The target is an NlpC/P60 domain-containing protein from Mycobacteriaceae.

Target sequence: MAPEAPGGGGGGAATAVQAALTQVGTPYVWGGAAPGGFDCSGLVMWAFHQAGINLPHSSQAQANGGQPVALSDLQPGDVLTFYSDASHSGIYVGDGMMIHSSTYGQPVRVVPMTSSGPIHNARRY

Starting minibinder sequence: NRRRKIEYFYKVKKKVLIYLYILLKRGIMTEEQVIYILAFVATADPSDMDRMRQLNGFLRRMLDENQ

Predicted structure:
């Protein structure tokens, strides 16, 4: 039995958010894309893979796929990218918050979306 | 313009190697962390540009935030 997941931008988005939230506390590991260790785009890729959506393991590539989203229209599950070079990514979880894997010594956690530097764009998958 | 993209990739790869050296020398990154990243960098080619640019941005920020 596969219950319908409540959430923001649809069933896939809700699944991705829920999957990412199960990983709070996981260590940052560059190149990581599975439970036990994630880099930024690895967490995003892994979370969406649980929803059957295949994203590339690159924050820049994640910034260019899916549909563009205005920051005034963010919904849980939207992928946020950061800095002019789009070198960081996370998943919006609502209420101005995102989940991300940021750097060594900082585990996967939910933070204000404004705490990671300038926003590059938002994409909906 | 394919030649320009390849030249740019190797410029970014060179920057990544320089940042890794600095971060290691200053004790900001461990030998294990650097060696693990070097396994990727050593075999990367221009098709890895997006991943290399992500790494470059990440390492630059680590250096800036830990000065």
């Amino acid at each position: 039995m596969a219950p319908e997941a409540p959430g923001g931008g649809g069933g896939g988005a809700a699944t991705a958010v829920q999957a990412a939230l199960t990983q709070v506390g996981t260590p940052y590991v560059w190149g990581g894309a599975a439970p036990g260790g994630f880099d930024c785009s690895g967490l995003v890729m892994w979370a969406f893979h649980q929803a059957g959506i295949n994203l590339p393991h690159s924050s820049q590539a994640q910034a260019n796929g899916g549909q563009p989203v205005a920051l005034s229209d963010l919904q849980p599950g939207d992928v946020l990218t950061f800095y002019s070079d789009a070198s960081h990514s996370g998943i919006y979880v609502g209420d101005g918050m995102m989940i991300h894997s940021s750097t060594y010594g900082q585990p996967v956690r939910v933070v204000p979306m404004t705490s990671s530097g300038p926003i590059h764009n938002a994409r909906r998958y | 313009n394919r030649r320009r993209k390849i030249e740019y990739f190797y410029k970014v790869k060179k920057k990544v190697l320089i940042y890794l050296y600095i971060l290691l020398k200053r004790g900001i990154m461990t030998e294990e962390q650097v060696i693990y990243i070097l396994a990727f960098v050593a075999t990367a080619d221009p098709s890895d540009m997006d991943r290399m640019r992500q790494l470059n941005g990440f390492l630059r920020r680590m250096l800036d935030e830990n000065q």

All structures and binding effects described here are computed predictions, and none should be taken as an experimental finding.

## Design 1: L55M

Leu55, on the binder's third helix, lay against the target's Trp30. Introduced into the parent (the best design so far, here the starting sequence), L55M produced a predicted loss in binding. Methionine still touched Trp30, so the contacts do not explain the drop, though branched leucine may fit the ring better than a more flexible chain.

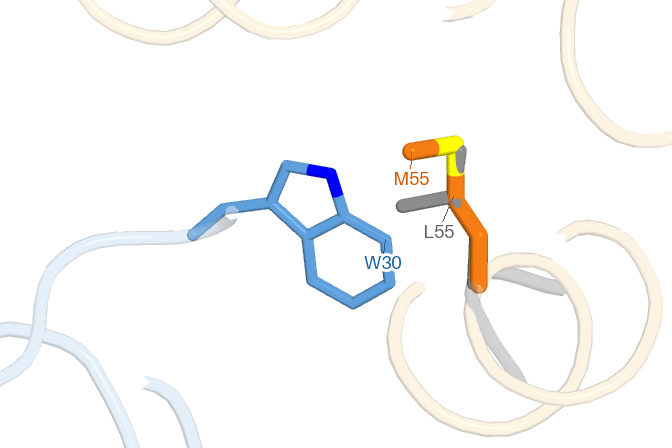
L55M beside target Trp30, with the old side chain in gray, the new one in orange and the target's residues in blue. Only one of the repeated predictions is pictured each time, with dashes for its possible hydrogen bonds; the text goes by what most predictions agree on, which may be fewer bonds.

## Design 2: R61K

Further along that helix, Arg61 rested on the target's Tyr83 and hydrogen-bonded to its Ser87. Relative to the parent, R61K made for a poorer predicted binder. Lysine kept the charge and both partners, suggesting that arginine's flat guanidinium group offered something that charge alone did not.

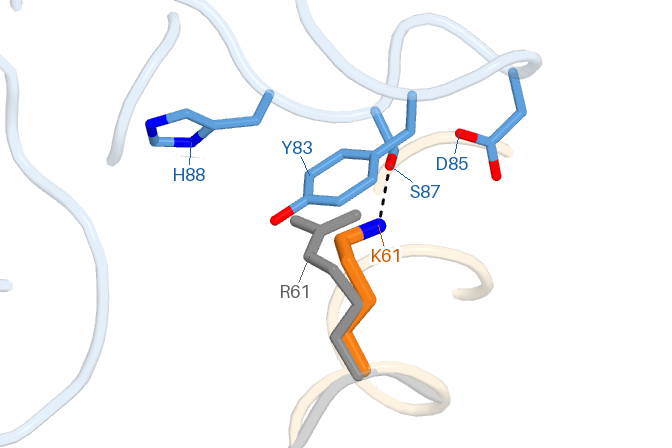
R61K with target Tyr83, Asp85, Ser87 and His88.

## Design 3: Q54A

The binder's Gln54 hydrogen-bonded to target Ser41 and to the side chain and backbone of Ser59. Carrying Q54A, the modelled complex appeared far less stable than the parent. Alanine merely touched target Ser87, and the binder's Arg51 lost its contacts with target Trp30 and Asp39. Removing the amide probably cost both its own hydrogen bonds and some support for its neighbor.

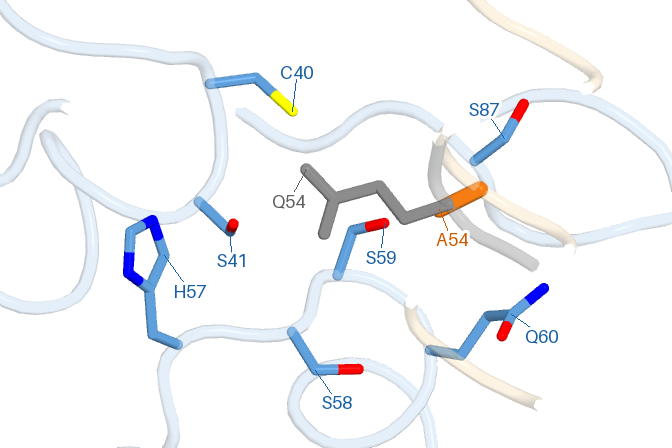
Q54A with target Ser41, Ser59, Ser87 and nearby residues.

## Design 4: R51T

Arg51, also on the third helix, lay against target Trp30 and His57, hydrogen-bonded to His57 and formed a salt bridge with Asp39. With R51T, predicted binding got much worse. The variant could not be placed reliably on the target. Threonine is short and uncharged, and presumably could not reach the same partners.

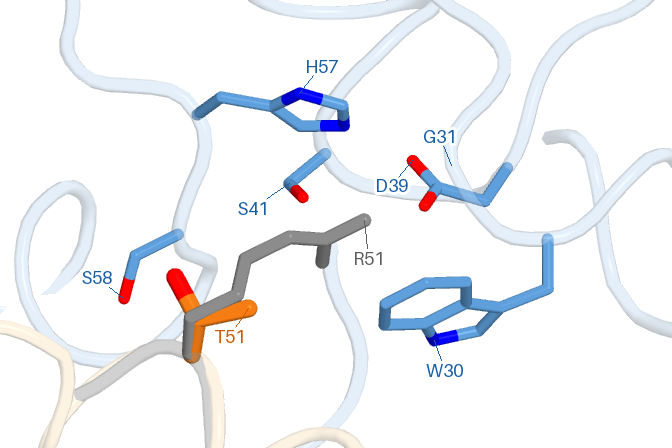
R51T overlaid on the parent's pose, with target Trp30, Asp39, Ser41 and His57.

## Design 5: Q54S

Q54S put a small hydroxyl side chain in place of the glutamine that reached target Ser41 and Ser59. The model indicated a weakened interface. Serine kept a hydrogen bond to Ser59 but lost those to its backbone and to Ser41. That partial rescue would fit a milder penalty than alanine's, and suggests that length mattered as well as polarity.

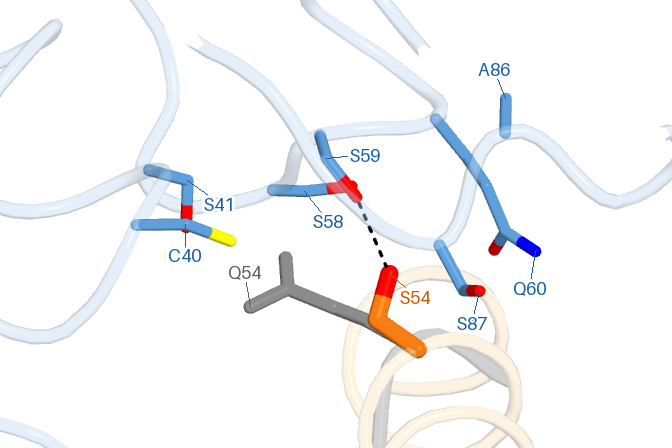
Q54S with target Cys40, Ser41, Ser59 and Ser87.

## Design 6: R51E

R51E reversed the charge of the binder residue that paired with target Asp39 and touched Trp30 and His57. It pushed predicted binding sharply downward. No dependable binding geometry emerged, but a carboxylate facing Asp39 would likely turn attraction into repulsion.

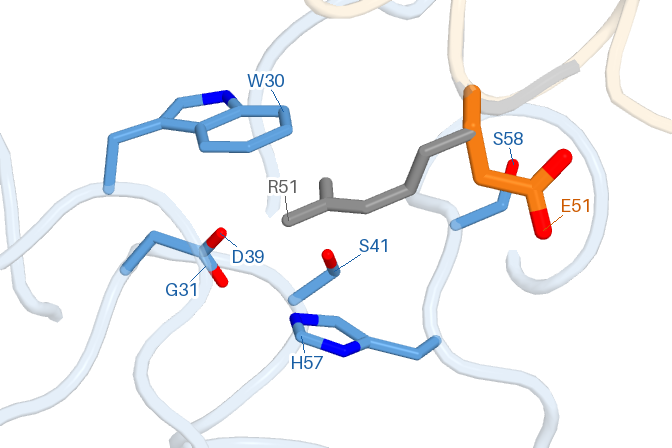
R51E superimposed on the parent's pose, with target Trp30, Asp39 and His57.

## Design 7: R51K

R51K exchanged guanidinium for an amine at the same site among target Trp30, Asp39 and His57. Introduced into the parent, it produced a predicted gain in binding, and this design became the new parent.

Lysine preserved arginine's interactions and added a hydrogen bond to target Ser41. Nearby, the binder's Asp50 gained a backbone hydrogen bond to target Ser58 and a contact with Ala61, while its Arg53 gained a hydrogen bond to target Gln60. The slimmer cation may have let this end of the helix settle more closely.

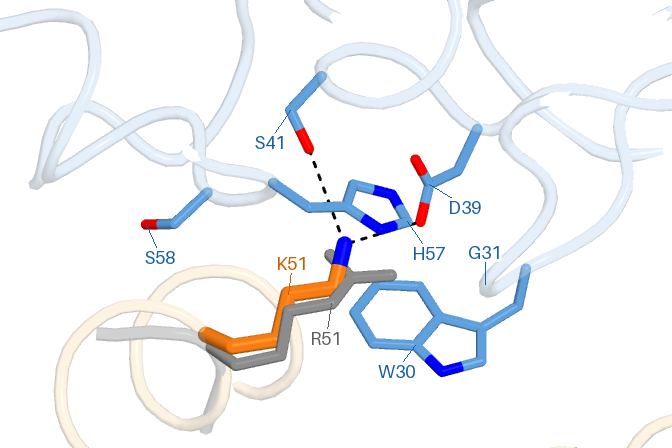
R51K with target Trp30, Asp39, Ser41, His57 and Ser58.

## Design 8: R61H

In the Lys51 parent, Arg61 touched target Tyr83 and Ser87 and hydrogen-bonded to the latter. Relative to that parent, R61H gave a poorer predicted binder. Histidine retained the Tyr83 contact and the hydrogen bond, but no longer packed against Ser87, and the binder's Asp50 lost touch with target Ala61. As with lysine, arginine's reach and shape seemed hard to replace.

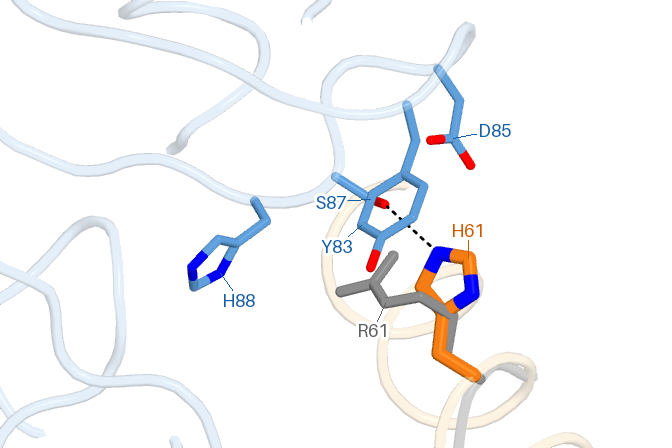
R61H with target Tyr83, Asp85, Ser87 and His88.

## Design 9: G57A

Gly57, within the binder's third helix, only grazed target Asp85 and Ser87. Carrying G57A, the predicted complex appeared much less stable than the parent. Alanine made hardly any contact either, yet the binder's Asp50 lost target Ser58 and Ala61, and Lys51 lost its hydrogen bond to target Ser41. Although alanine generally favors helices, its methyl group may have held this one away from the surface.

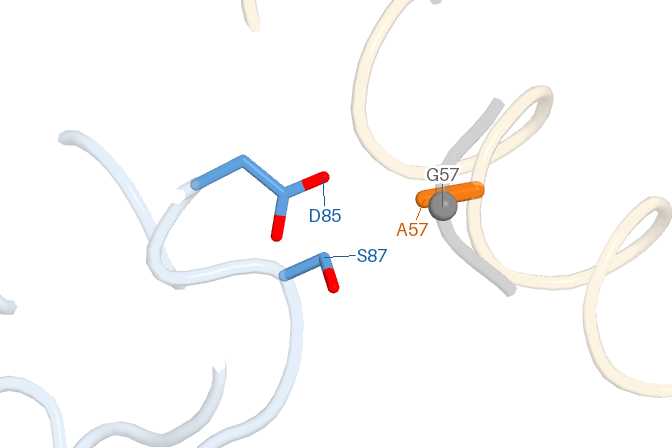
G57A with target Asp85 and Ser87.

## Design 10: F58I

The binder's Phe58 nestled against target Tyr28, Thr103 and Tyr104. When it came to F58I, predicted binding fell steeply. The model found no convincing placement for the variant. Isoleucine is hydrophobic too, but its shorter, beta-branched side chain probably could not supply the broad face that this aromatic patch favored.

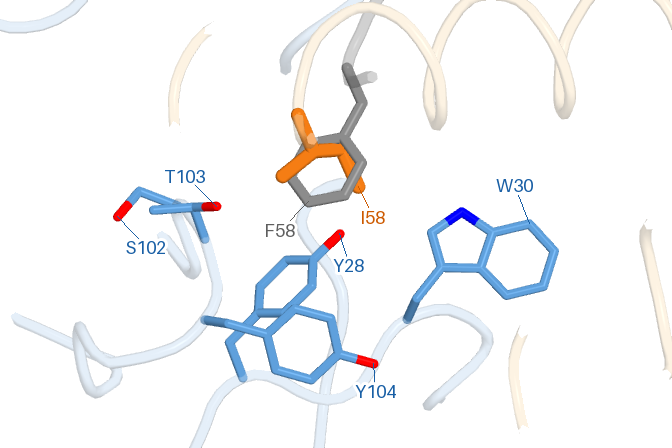
F58I with target Tyr28, Trp30, Thr103 and Tyr104.

## Design 11: K51S

The parent's Lys51 touched target Trp30, paired with Asp39 and hydrogen-bonded to Ser41 and His57. According to the model, K51S greatly weakened the interface. Serine just brushed His57, and the contacts that binder Asp50 and Arg53 had gained alongside lysine disappeared. Together with threonine, this suggested that a short polar group could not substitute for a long cation.

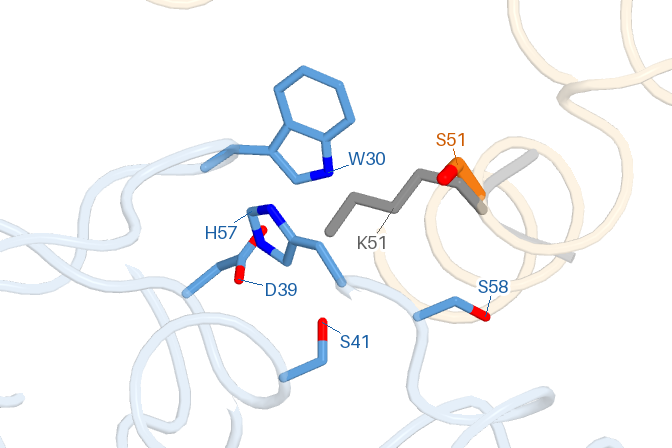
K51S with target Trp30, Asp39, Ser41 and His57.

## Design 12: Q54E

In this parent, Gln54 touched target Trp30, Ser59 and Ser87, with hydrogen bonds to Ser41 and Ser59. Q54E pushed predicted binding upward and was carried forward with Lys51.

Glutamate kept the hydrogen bonds, including that to the Ser59 backbone, and packed against target Cys40 and Ser59. It also sat near the like-charged Asp39, normally a liability. A carboxylate with glutamine's reach may accept stronger hydrogen bonds, while the binder's Lys51 could offset the repulsion.

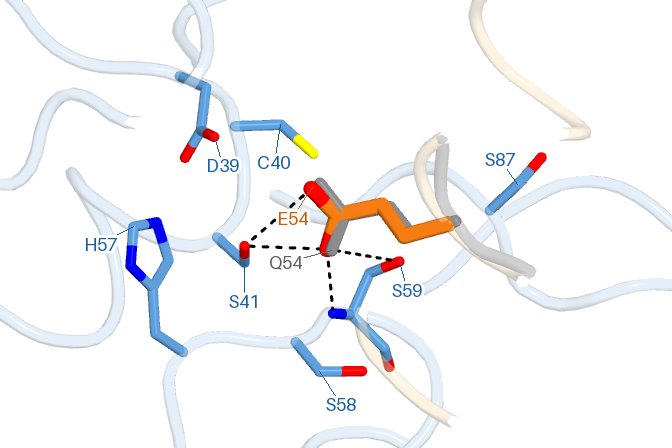
Q54E with target Asp39, Cys40, Ser41 and Ser59.

## Design 13: K51E

With Glu54 in place, Lys51 still bridged to target Asp39 and contacted Trp30, Ser41 and His57. Introduced into this parent, K51E produced a large predicted loss in binding. The binder's position was left uncertain. The substitution would remove the salt bridge and probably crowd binder Glu51 and Glu54 together with target Asp39.

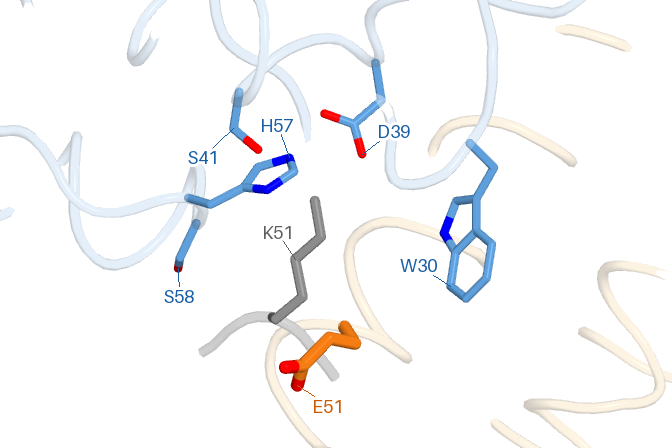
K51E with target Trp30, Asp39, Ser41 and His57.

## Design 14: L55M

Leu55 still lay against target Trp30 when L55M was tried on the Lys51/Glu54 background. Relative to the parent, the variant was a poorer predicted binder. Methionine again kept the contact, leaving no obvious cause, but the repeat result supported a preference for leucine's shape.

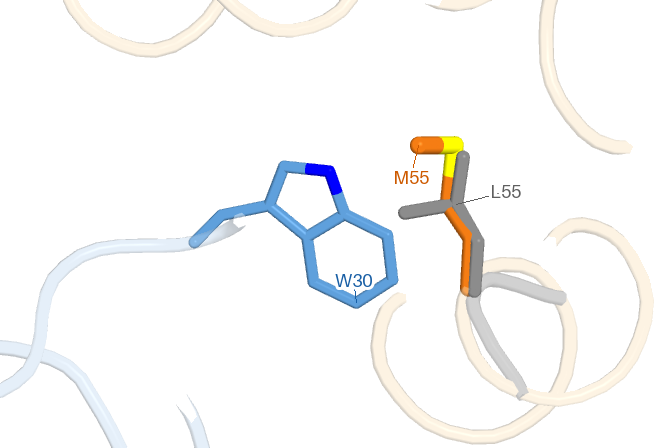
L55M beside target Trp30.

## Design 15: R61K

The binder's Arg61 now hydrogen-bonded to both the backbone and side chain of target Ser87 while resting on Tyr83. Carrying R61K, the modelled complex appeared less stable than the parent. Lysine retained everything but the backbone hydrogen bond. That loss may have contributed, although lysine had also fared worse earlier without it, pointing to a broader advantage for guanidinium.

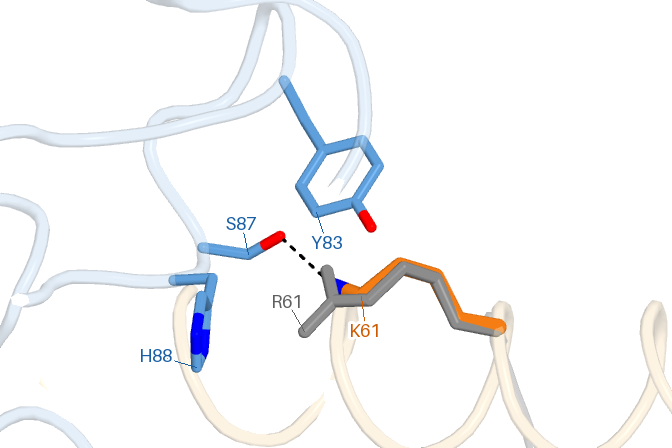
R61K with target Tyr83, Ser87 and His88.

## Design 16: L55R

L55R placed a long, charged side chain where leucine met target Trp30. Predicted binding got far worse. Arginine kept the Trp30 contact and even formed a salt bridge with target Asp39, but the binder's Lys51 lost its packing on Trp30 and Asp50 lost target Ala61. The newcomer may have intruded on the site Lys51 already served, costing more than the ion pair returned.

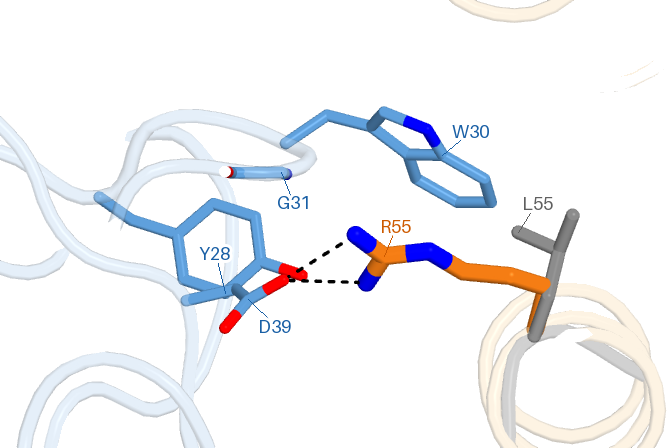
L55R with target Tyr28, Trp30, Gly31 and Asp39.

## Design 17: R53M

The binder's Arg53 lay along target Gln60 and hydrogen-bonded to it. The model left the interface about as strong with R53M, and the parent was retained. Methionine kept the packing without the hydrogen bond, which suggests that neither that bond nor the charge contributed much.

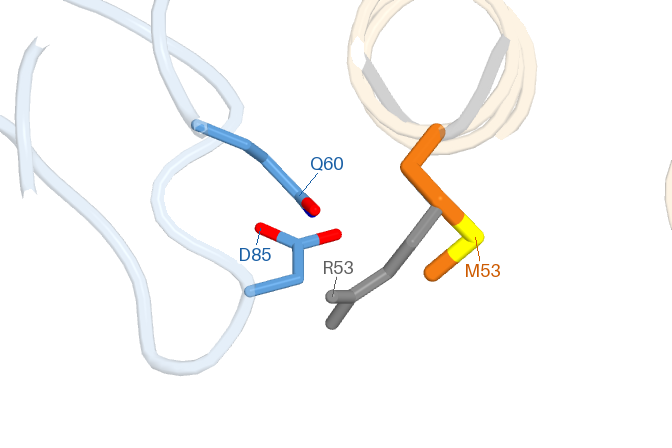
R53M with target Gln60 and Asp85.

## Design 18: Y36R

Tyr36, on the binder's second helix, leaned against target Trp30. Y36R moved predicted binding upward and joined Lys51 and Glu54 in the parent. Arginine packed against target Val29 and hydrogen-bonded to the Trp30 backbone. With other binder residues already covering the indole, a long donor reaching the loop's main chain was probably more useful than another ring.

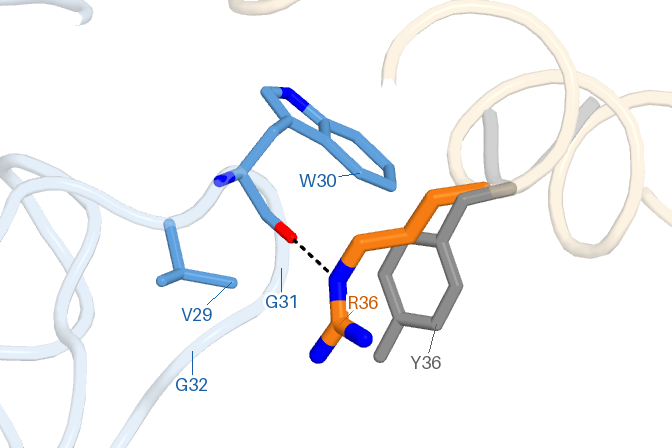
Y36R with target Val29, Trp30, Gly31 and Gly32.

## Design 19: F40Y

One helical turn along, the binder's Phe40 also rested on target Trp30. Introduced into the parent, F40Y produced no net change in predicted binding and was not kept. Tyrosine made the same contact, and its hydroxyl apparently found no useful partner.

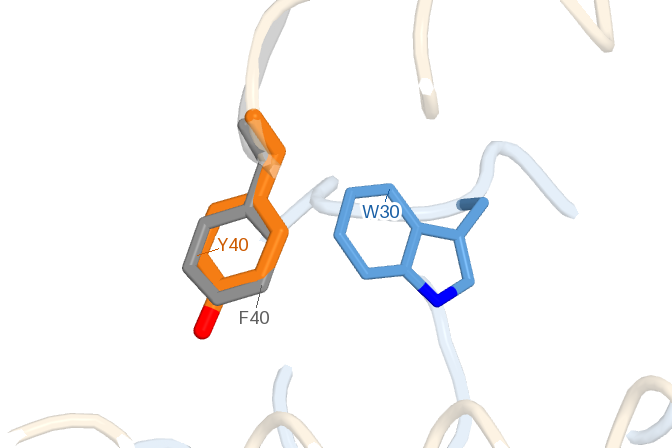
F40Y beside target Trp30.

## The best design and what the target favors

The best design was design 18, combining Y36R, R51K and Q54E. It was predicted to bind far better than the starting minibinder, with a confidently modelled interface.

Final sequence: NRRRKIEYFYKVKKKVLIYLYILLKRGIMTEEQVIRILAFVATADPSDMDKMRELNGFLRRMLDENQ

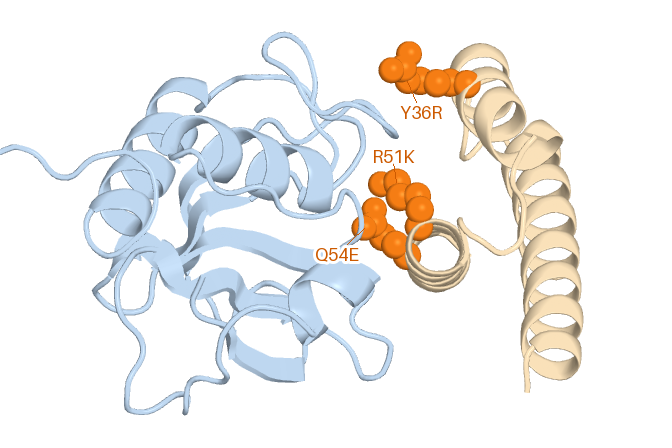
The whole final complex, with the target in pale blue, the binder in pale orange and the side chains that differ from the start as orange spheres.

The predictions favor a binder whose third helix presents a long cation at 51, preferably lysine, to target Asp39, Ser41 and His57. Beside it, position 54 needs a hydrogen-bond acceptor long enough to engage target Ser41 and Ser59, with glutamate preferred in the Lys51 background. Glycine at 57 appears to allow a close approach, and arginine was the best residue tried at 61, facing target Tyr83 and Ser87.

On the nonpolar side, the predictions favor phenylalanine at 58 against target Tyr28, Trp30, Thr103 and Tyr104, leucine at 55, and either phenylalanine or tyrosine at 40. Arginine at 36 adds a hydrogen bond to the target's backbone, while 53 tolerates methionine. The binder's Ile37 on target Trp30, its Met29, Gln33 and Met62 on Tyr104, and its Arg60 salt bridge with Asp85 also belonged to the final interface but were never varied.

The predictions argue most strongly against short or acidic residues at 51, truncation at 54, arginine at 55, even a methyl group at 57, and exchanging the ring at 58 for a branched aliphatic chain.